Side-chain choices for a minibinder against a Moorella nucleotidyltransferase domain

How can a small helical protein cover exposed aromatic and aliphatic side chains while also accommodating the acidic groups around them? That is the problem at this site on the polymerase beta nucleotidyltransferase domain-containing protein from Moorella. Hydrophobic surfaces benefit from being shielded from water, whereas charges are costly to bury without a partner.

Target sequence: MEPIDFMAMRRMVMAEDQLLASQRQAEAQARARAVAKWLKEKYGVDEVYLFGSLAWGGFNSHSDIDMLIRGFKDKEHYWQMQVQAENIAGPFELNLLCEEEAPESLRRKVAEKGVKLA

Starting binder: SNAELAALAKLPPGSPELKRRIRKILPRIREYVRGLKEEYVNTVAIGDPDAPANIARLEAEMEEPNRIIRQLEIALLQ

This is the structural model for those sequences.
């Protein structure tokens, strides 16, 4: 009986996990782009940025999509905007910040390292 | 609870213990707000005669928990 090659089995499991993680990350990026496009079309926002692990690395199965909006003016529709953006981003959790909700340190980090989506 | 949130303020920014406590409390606050958002969507969709008062109540109820969620999410990024 041939001995089981546990290292080869572990490599195969790790490779499959990497493929699934890559596919999940690509889907999250597609959902983030869809949110950004919709925000521009529906509300005419100035800019939309991606930040956090989806932008900077380390995106995993528990990660949120983190996005920042510049120029959201339609304050009466804030909650309608939030809820609909969450529907577009589903099944991923969405952390969507208007610029005024972010502290200055985060705004600087997004300006330096964020990914502009719109 | 307010007591749990006050205890978080005593911990160093970015510390592992702070992040651990945030990860325990954040889902509970998110679930509370999720319920309010579901009620909000249903209220807007139905167009009930009481809808304007219910919308105003729900928006007011979501403001503080949402602010706390934002603060906790930002703290996790430290």
């Amino acid at each position: 009986m041939e001995p089981i090659d546990f290292m080869a089995m572990r490599r195969m499991v790790m490779a499959e996990d990497q493929l699934l993680a890559s596919q999940r990350q690509a889907e999250a990026q597609a959902r983030a782009r869809a949110v950004a496009k919709w925000l521009k079309e529906k509300y005419g926002v100035d800019e939309v940025y991606l930040f956090g692990s989806l932008a900077w690395g380390g995106f995993n199965s528990h990660s949120d999509i983190d996005m920042l909006i510049r120029g959201f003016k339609d304050k009466e529709h804030y909650w309608q905007m939030q809820v609909q953006a969450e529907n577009i981003a589903g099944p991923f959790e969405l952390n969507l910040l208007c610029e005024e909700e972010a502290p200055e340190s985060l705004r600087r980090k997004v300006a330096e390292k964020g990914v502009k989506l719109a | 609870s307010n007591a749990e949130l006050a205890a978080l303020a005593k911990l160093p920014p970015g510390s592992p213990e702070l992040k651990r406590r945030i990860r325990k409390i954040l889902p509970r606050i998110r679930e509370y707000v999720r319920g309010l958002k579901e009620e909000y969507v249903n209220t807007v969709a139905i167009g009930d005669p009481d809808a304007p008062a219910n919308i105003a109540r729900l928006e007011a109820e979501m403001e503080e928990p949402n602010r706390i969620i934002r603060q906790l999410e930002i703290a996790l990024l430290q």

The binder's second and third helices meet a helical patch around the target's Trp79 and Val83, and the third continues toward the target's Leu97 and Pro103. Every structure and outcome here is computed rather than measured. Each candidate is built from, and compared with, the incumbent, the best design so far.

What happens on changing the binder's methionine 62 to tryptophan and glutamate 73 to leucine?

Prediction: The candidate ranks lower. In the incumbent's third helix, Met62 rests against the target's Trp79, while Glu73 touches the target's Asn95 and lies near its like-charged Asp64. The new complex cannot be modelled reliably, and neither substitution can be blamed alone.

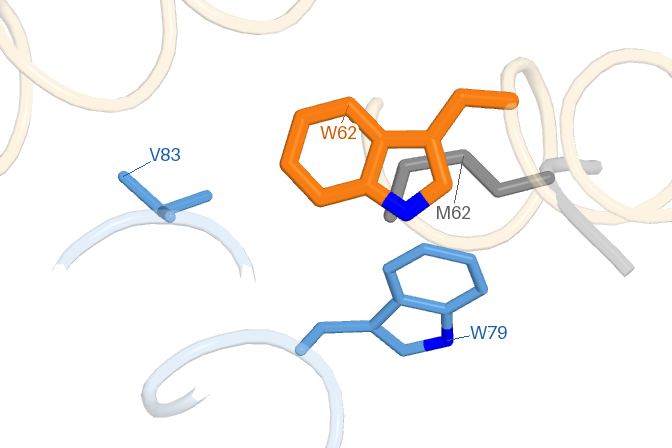
Methionine 62 to tryptophan, with the old side chain gray, the new one orange, and the target's Trp79 and Val83 blue. These views use one predicted model apiece and draw its polar contacts as dashes; some don't hold up in repeat predictions, and the text doesn't count them.

What about lysine 37 to tryptophan with isoleucine 74 to tryptophan?

Prediction: The pair is computed to be unfavorable. From the second helix, Lys37 lies along the target's Trp79 and Val83 and forms a salt bridge with its Glu86; from the third, Ile74 meets the target's Pro103. Lost charge or added bulk could matter, but the candidate's placement is uncertain.

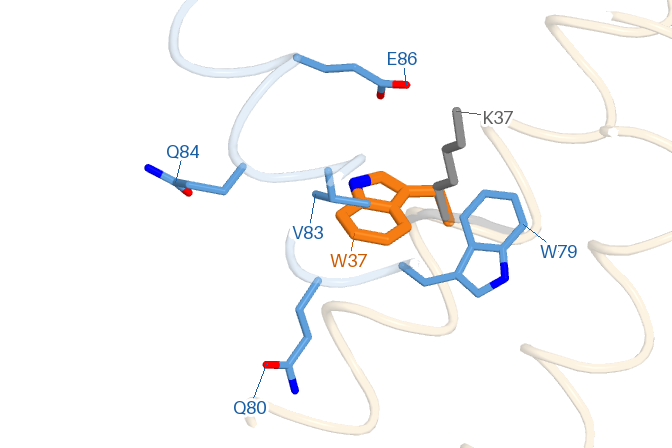
Lysine 37 to tryptophan, overlaid on the earlier pose near the target's Trp79, Val83 and Glu86.

How does tyrosine 40 to asparagine fare in the second helix?

Prediction: Predicted binding is reduced. The tyrosine ring covers the target's Trp79 and Gln80, which a small polar amide probably cannot do. No dependable model shows where the asparagine sits.

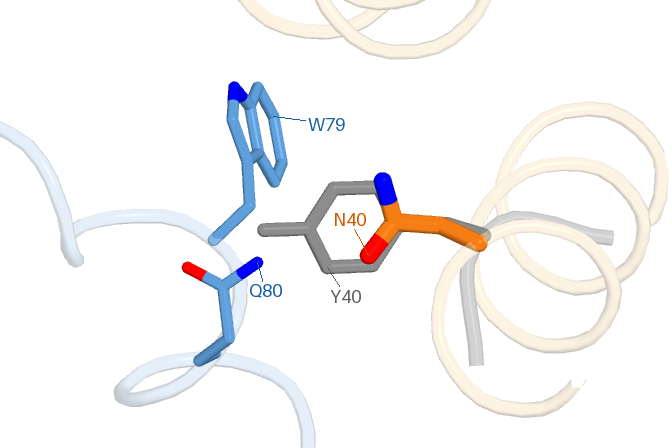
Tyrosine 40 to asparagine, beside the target's Trp79 and Gln80.

What follows from asparagine 66 to isoleucine plus leucine 77 to phenylalanine, both in the third helix?

Prediction: This combination ranks lower. The binder's Asn66 hydrogen-bonds to the target's Tyr78, which isoleucine's side chain cannot do, and its Leu77 nestles against the target's Phe51 and Leu106. The new geometry is unresolved, and either change could be responsible.

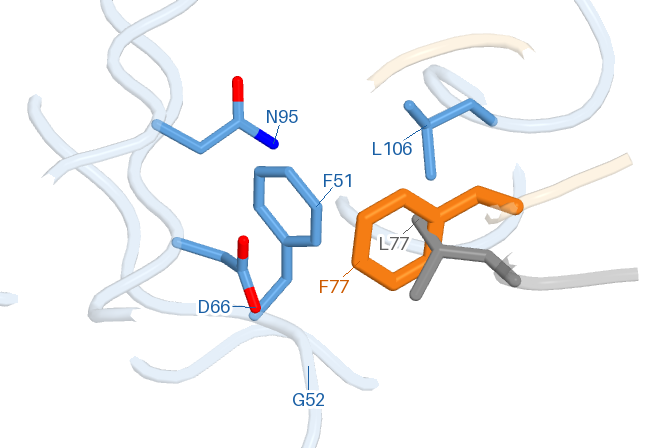
Leucine 77 to phenylalanine, near the target's Phe51, Asn95 and Leu106.

Does valine 41 to alanine make a difference?

Prediction: Predicted binding is essentially unchanged, and valine stays. This second-helix valine leans on the target's Val83, whereas alanine only grazes it, suggesting that the contact contributes little.

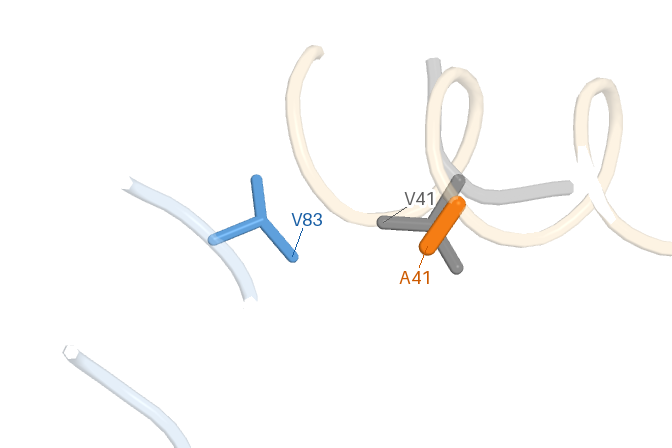
Valine 41 to alanine, opposite the target's Val83.

What comes of lysine 37 to leucine with leucine 77 to isoleucine?

Prediction: The candidate ranks far lower. Leucine cannot keep the salt bridge to the target's Glu86, and isoleucine presents a different shape to its Phe51 and Leu106. Either may contribute, though no trustworthy arrangement emerges to check.

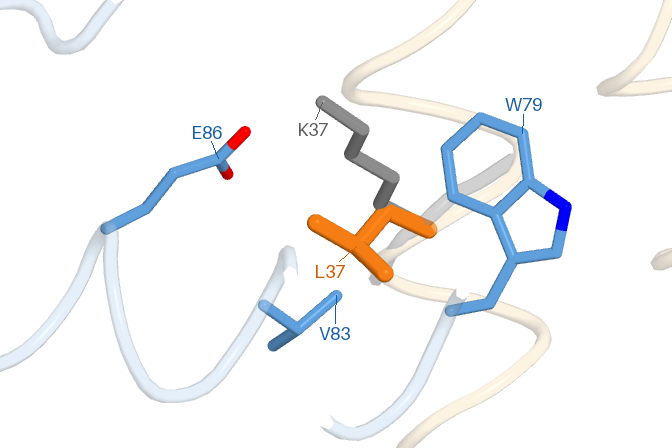
Lysine 37 to leucine, superimposed on the earlier pose with the target's Trp79, Val83 and Glu86.

How do tyrosine 40 to tryptophan and arginine 70 to lysine fare together?

Prediction: Predicted binding is greatly improved, and this candidate becomes the incumbent. The binder's Trp40 keeps the contacts with the target's Trp79 and Gln80 and also reaches its Val83. In the third helix, Lys70 retains arginine's hydrogen bond to the target's Leu96 backbone and its contact with Leu97. It gives up hydrogen bonds to the target's Tyr78, Gln82 and Asn95, and touches Glu101 without the former salt bridge. Meanwhile, the binder's Ile74 gains contact with the target's Leu97 and Leu106. Broader hydrophobic coverage plausibly explains the gain, but neither substitution can take sole credit.

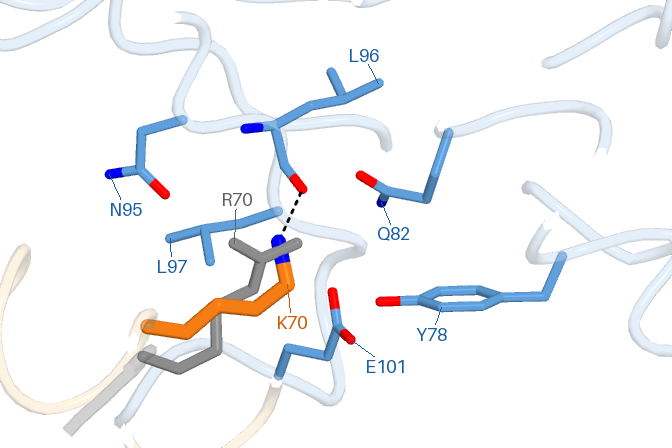
Arginine 70 to lysine, among the target's Tyr78, Gln82, Asn95, Leu96, Leu97 and Glu101.

What does tryptophan 40 to glutamate do?

Prediction: It is computed to be strongly unfavorable, with no reliable placement for the binder. A charged group replaces the ring spanning the target's Trp79, Gln80 and Val83. As with asparagine, lost hydrophobic surface is a likely cause.

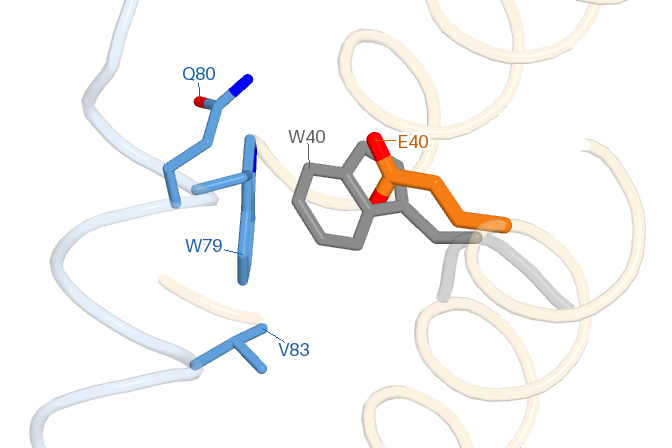
Tryptophan 40 to glutamate, set on the earlier pose by the target's Trp79, Gln80 and Val83.

And glutamate 59 to phenylalanine with asparagine 66 to leucine?

Prediction: These third-helix substitutions rank far lower. Glutamate touches the target's Trp79, and phenylalanine extends to its Gln80 and Val83 too. Leucine keeps asparagine's contact with the target's Trp79 but loses the hydrogen bond to its Tyr78. The binder shifts, and its Lys37, Trp40 and Met62 all leave the target's Trp79. New contacts, including the binder's Trp40 with the target's Gln84, apparently do not compensate.

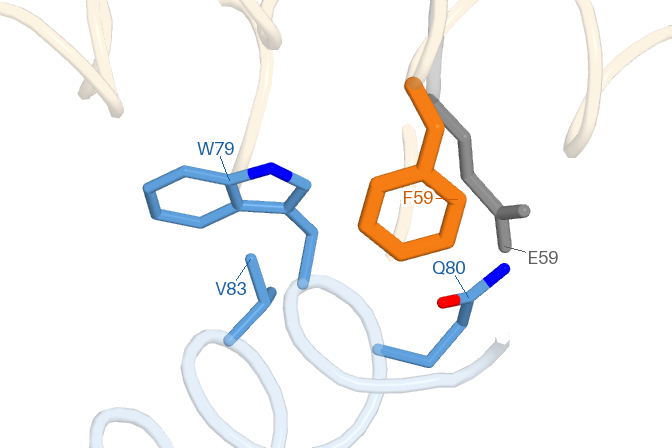
Glutamate 59 to phenylalanine, with the old binder overlaid on the new pose near the target's Trp79, Gln80 and Val83.

Where does lysine 37 to arginine with glutamate 73 to leucine rank?

Prediction: It ranks about level, so neither substitution is kept. Arginine preserves the salt bridge to the target's Glu86 and the contact with its Val83, though not with Trp79. Leucine still meets the target's Asn95 and removes the like charge near its Asp64, while the binder's Lys70 gains a hydrogen bond to the target's Tyr78. These changes may be minor or may offset each other.

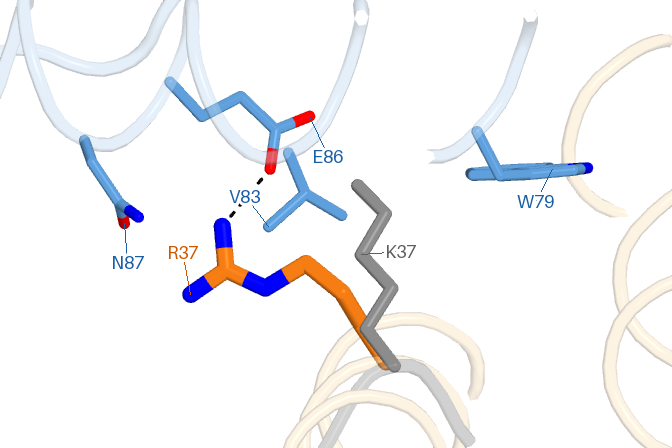
Lysine 37 to arginine, alongside the target's Trp79, Val83, Glu86 and Asn87.

What is the effect of lysine 37 to aspartate?

Prediction: Predicted binding is sharply reduced. A short acid replaces the positive partner of the target's Glu86, so attraction may turn into repulsion, although the modelled complex is too uncertain to show this.

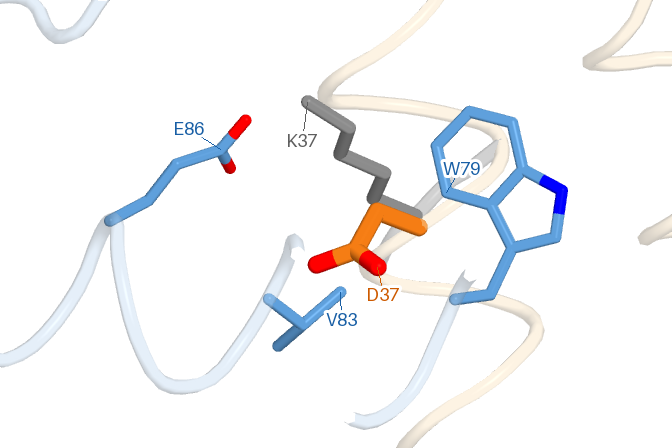
Lysine 37 to aspartate, placed on the earlier pose beside the target's Trp79, Val83 and Glu86.

How does methionine 62 to phenylalanine compare?

Prediction: It ranks far below the incumbent and has no well-defined binding geometry. Flexible methionine may adapt to the target's Trp79 in a way that a rigid ring cannot.

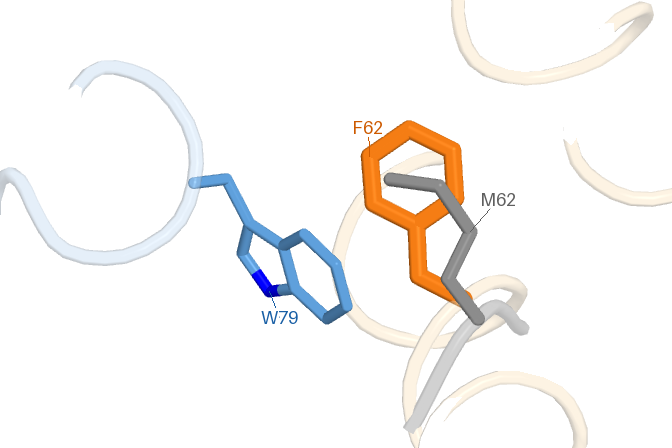
Methionine 62 to phenylalanine, next to the target's Trp79.

What about isoleucine 74 to methionine?

Prediction: The substitution is computed to be highly unfavorable. Isoleucine fits against the target's Leu97, Pro103 and Leu106, while methionine's contacts cannot be assigned. Since both are hydrophobic, the compact, branched shape probably matters.

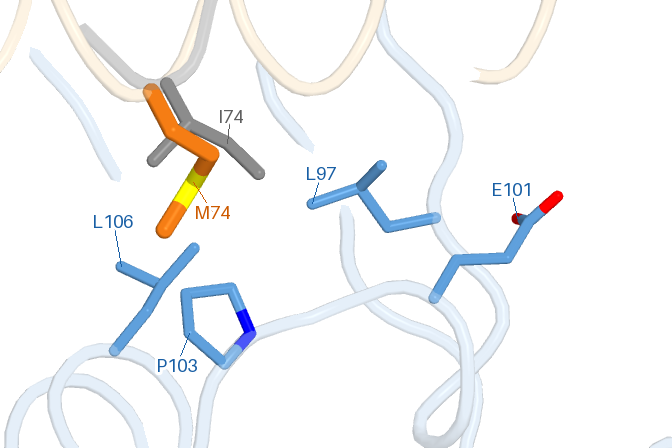
Isoleucine 74 to methionine, overlaid on the earlier pose among the target's Leu97, Glu101, Pro103 and Leu106.

What results from lysine 37 to glutamine plus glutamate 73 to aspartate?

Prediction: The pair ranks much lower. Glutamine lacks the charge to pair with the target's Glu86, and aspartate shortens the side chain near its Asn95 and Asp64 while remaining negative. The binder's position is unclear, and the effects cannot be separated.

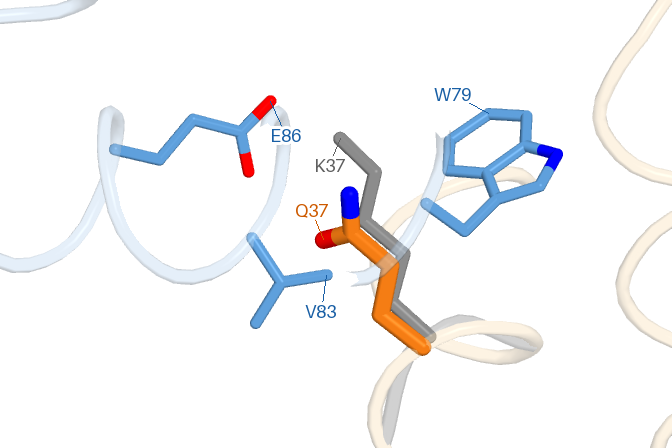
Lysine 37 to glutamine, mapped onto the earlier pose with the target's Trp79, Val83 and Glu86.

And lysine 37 to methionine on its own?

Prediction: Predicted binding is greatly reduced, and no credible complex emerges. Methionine resembles the hydrocarbon stem that lysine lays along the target's Trp79 and Val83, but is neutral. This points to the salt bridge with the target's Glu86 as the important feature.

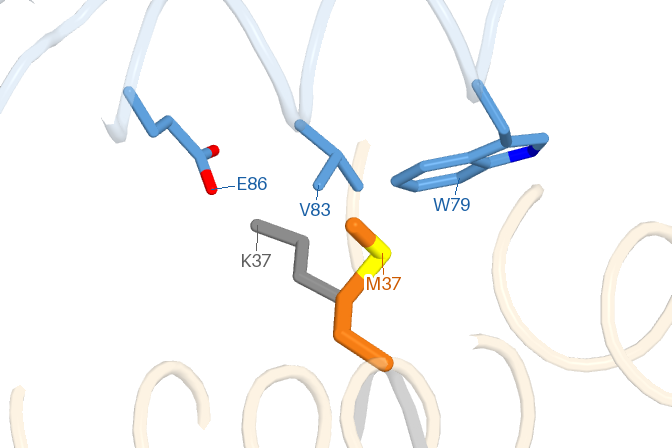
Lysine 37 to methionine, shown on the earlier pose against the target's Trp79, Val83 and Glu86.

Where does methionine 62 to tyrosine stand?

Prediction: It ranks far lower, with its contacts undetermined. Like phenylalanine, tyrosine puts a stiff ring where methionine meets the target's Trp79, again suggesting a poor steric fit.

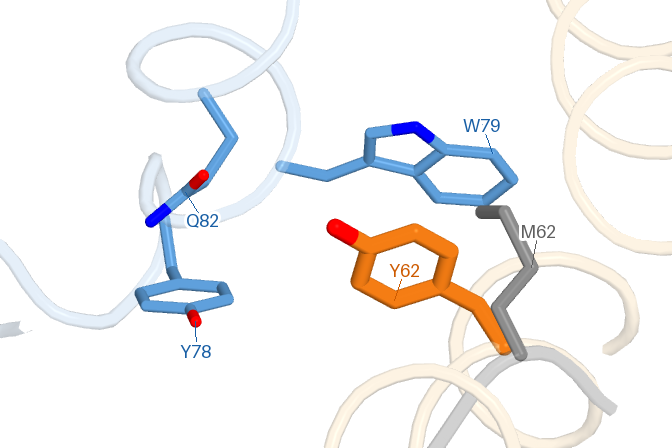
Methionine 62 to tyrosine, near the target's Tyr78, Trp79 and Gln82.

What does glutamate 59 to glutamine do?

Prediction: It is computed to be unfavorable. The substitution removes a negative charge, but both side chains rest against the target's Trp79, so the contacts do not explain the result.

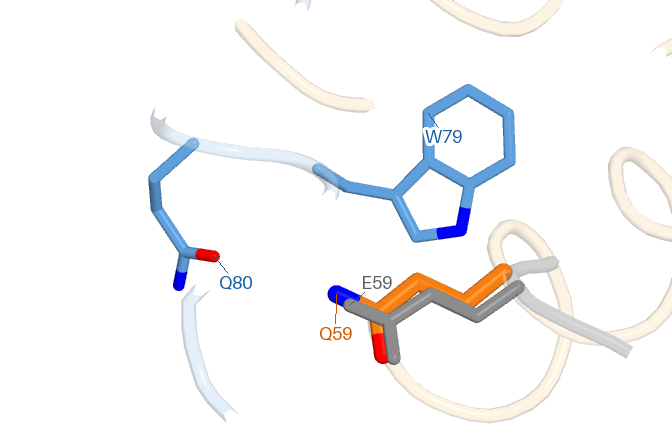
Glutamate 59 to glutamine, beside the target's Trp79 and Gln80.

How does glutamate 63 to asparagine fare in the third helix?

Prediction: The candidate ranks higher and becomes the incumbent. Glutamate has no consistent contact with the target, whereas asparagine hydrogen-bonds to the target's Trp79. The shorter, neutral side chain seems to add a polar anchor at a residue already surrounded by packing contacts.

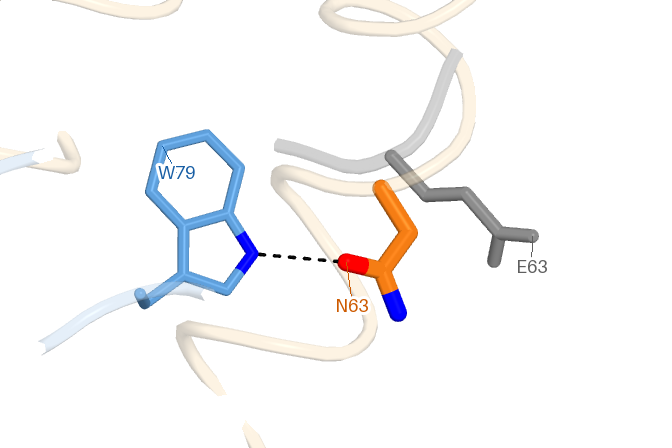
Glutamate 63 to asparagine, with the target's Trp79.

Which design is best overall? It combines tyrosine 40 to tryptophan, glutamate 63 to asparagine and arginine 70 to lysine. It ranks far higher than the start, and its interface is predicted with confidence.

Final binder: SNAELAALAKLPPGSPELKRRIRKILPRIREYVRGLKEEWVNTVAIGDPDAPANIARLEAEMNEPNRIIKQLEIALLQ

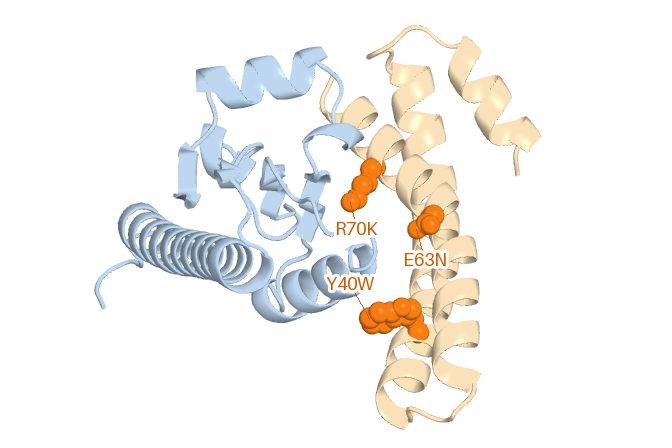
The final complex, with the target pale blue, the binder pale orange, and side chains that differ from the start as orange spheres.

What does this target want from a binder? The predictions favor enclosing the target's Trp79 with varied side chains: a large aromatic at binder position 40, flexible methionine at 62, hydrogen-bonding asparagines at 63 and 66, and glutamate over glutamine at 59. Farther along, they favor branched isoleucine at 74 against the target's Leu97, Pro103 and Leu106.

Positive charges complement the surrounding acids. Binder position 37 appears to need a long, basic side chain for the target's Glu86. In the final model, the binder's Arg30 pairs with the target's Asp64, and its Lys70, introduced together with Trp40, pairs with the target's Glu101 and hydrogen-bonds to the target's Tyr78 and Leu96 backbone. Binder position 41 tolerates alanine, and 73 accepts leucine, at least alongside Arg37.

The predictions disfavor neutral or acidic residues at binder position 37, small polar or acidic ones at 40, aromatic rings at 62 and methionine at 74. They also argue against extra hydrophobic bulk that draws the binder's other side chains away from the target's Trp79.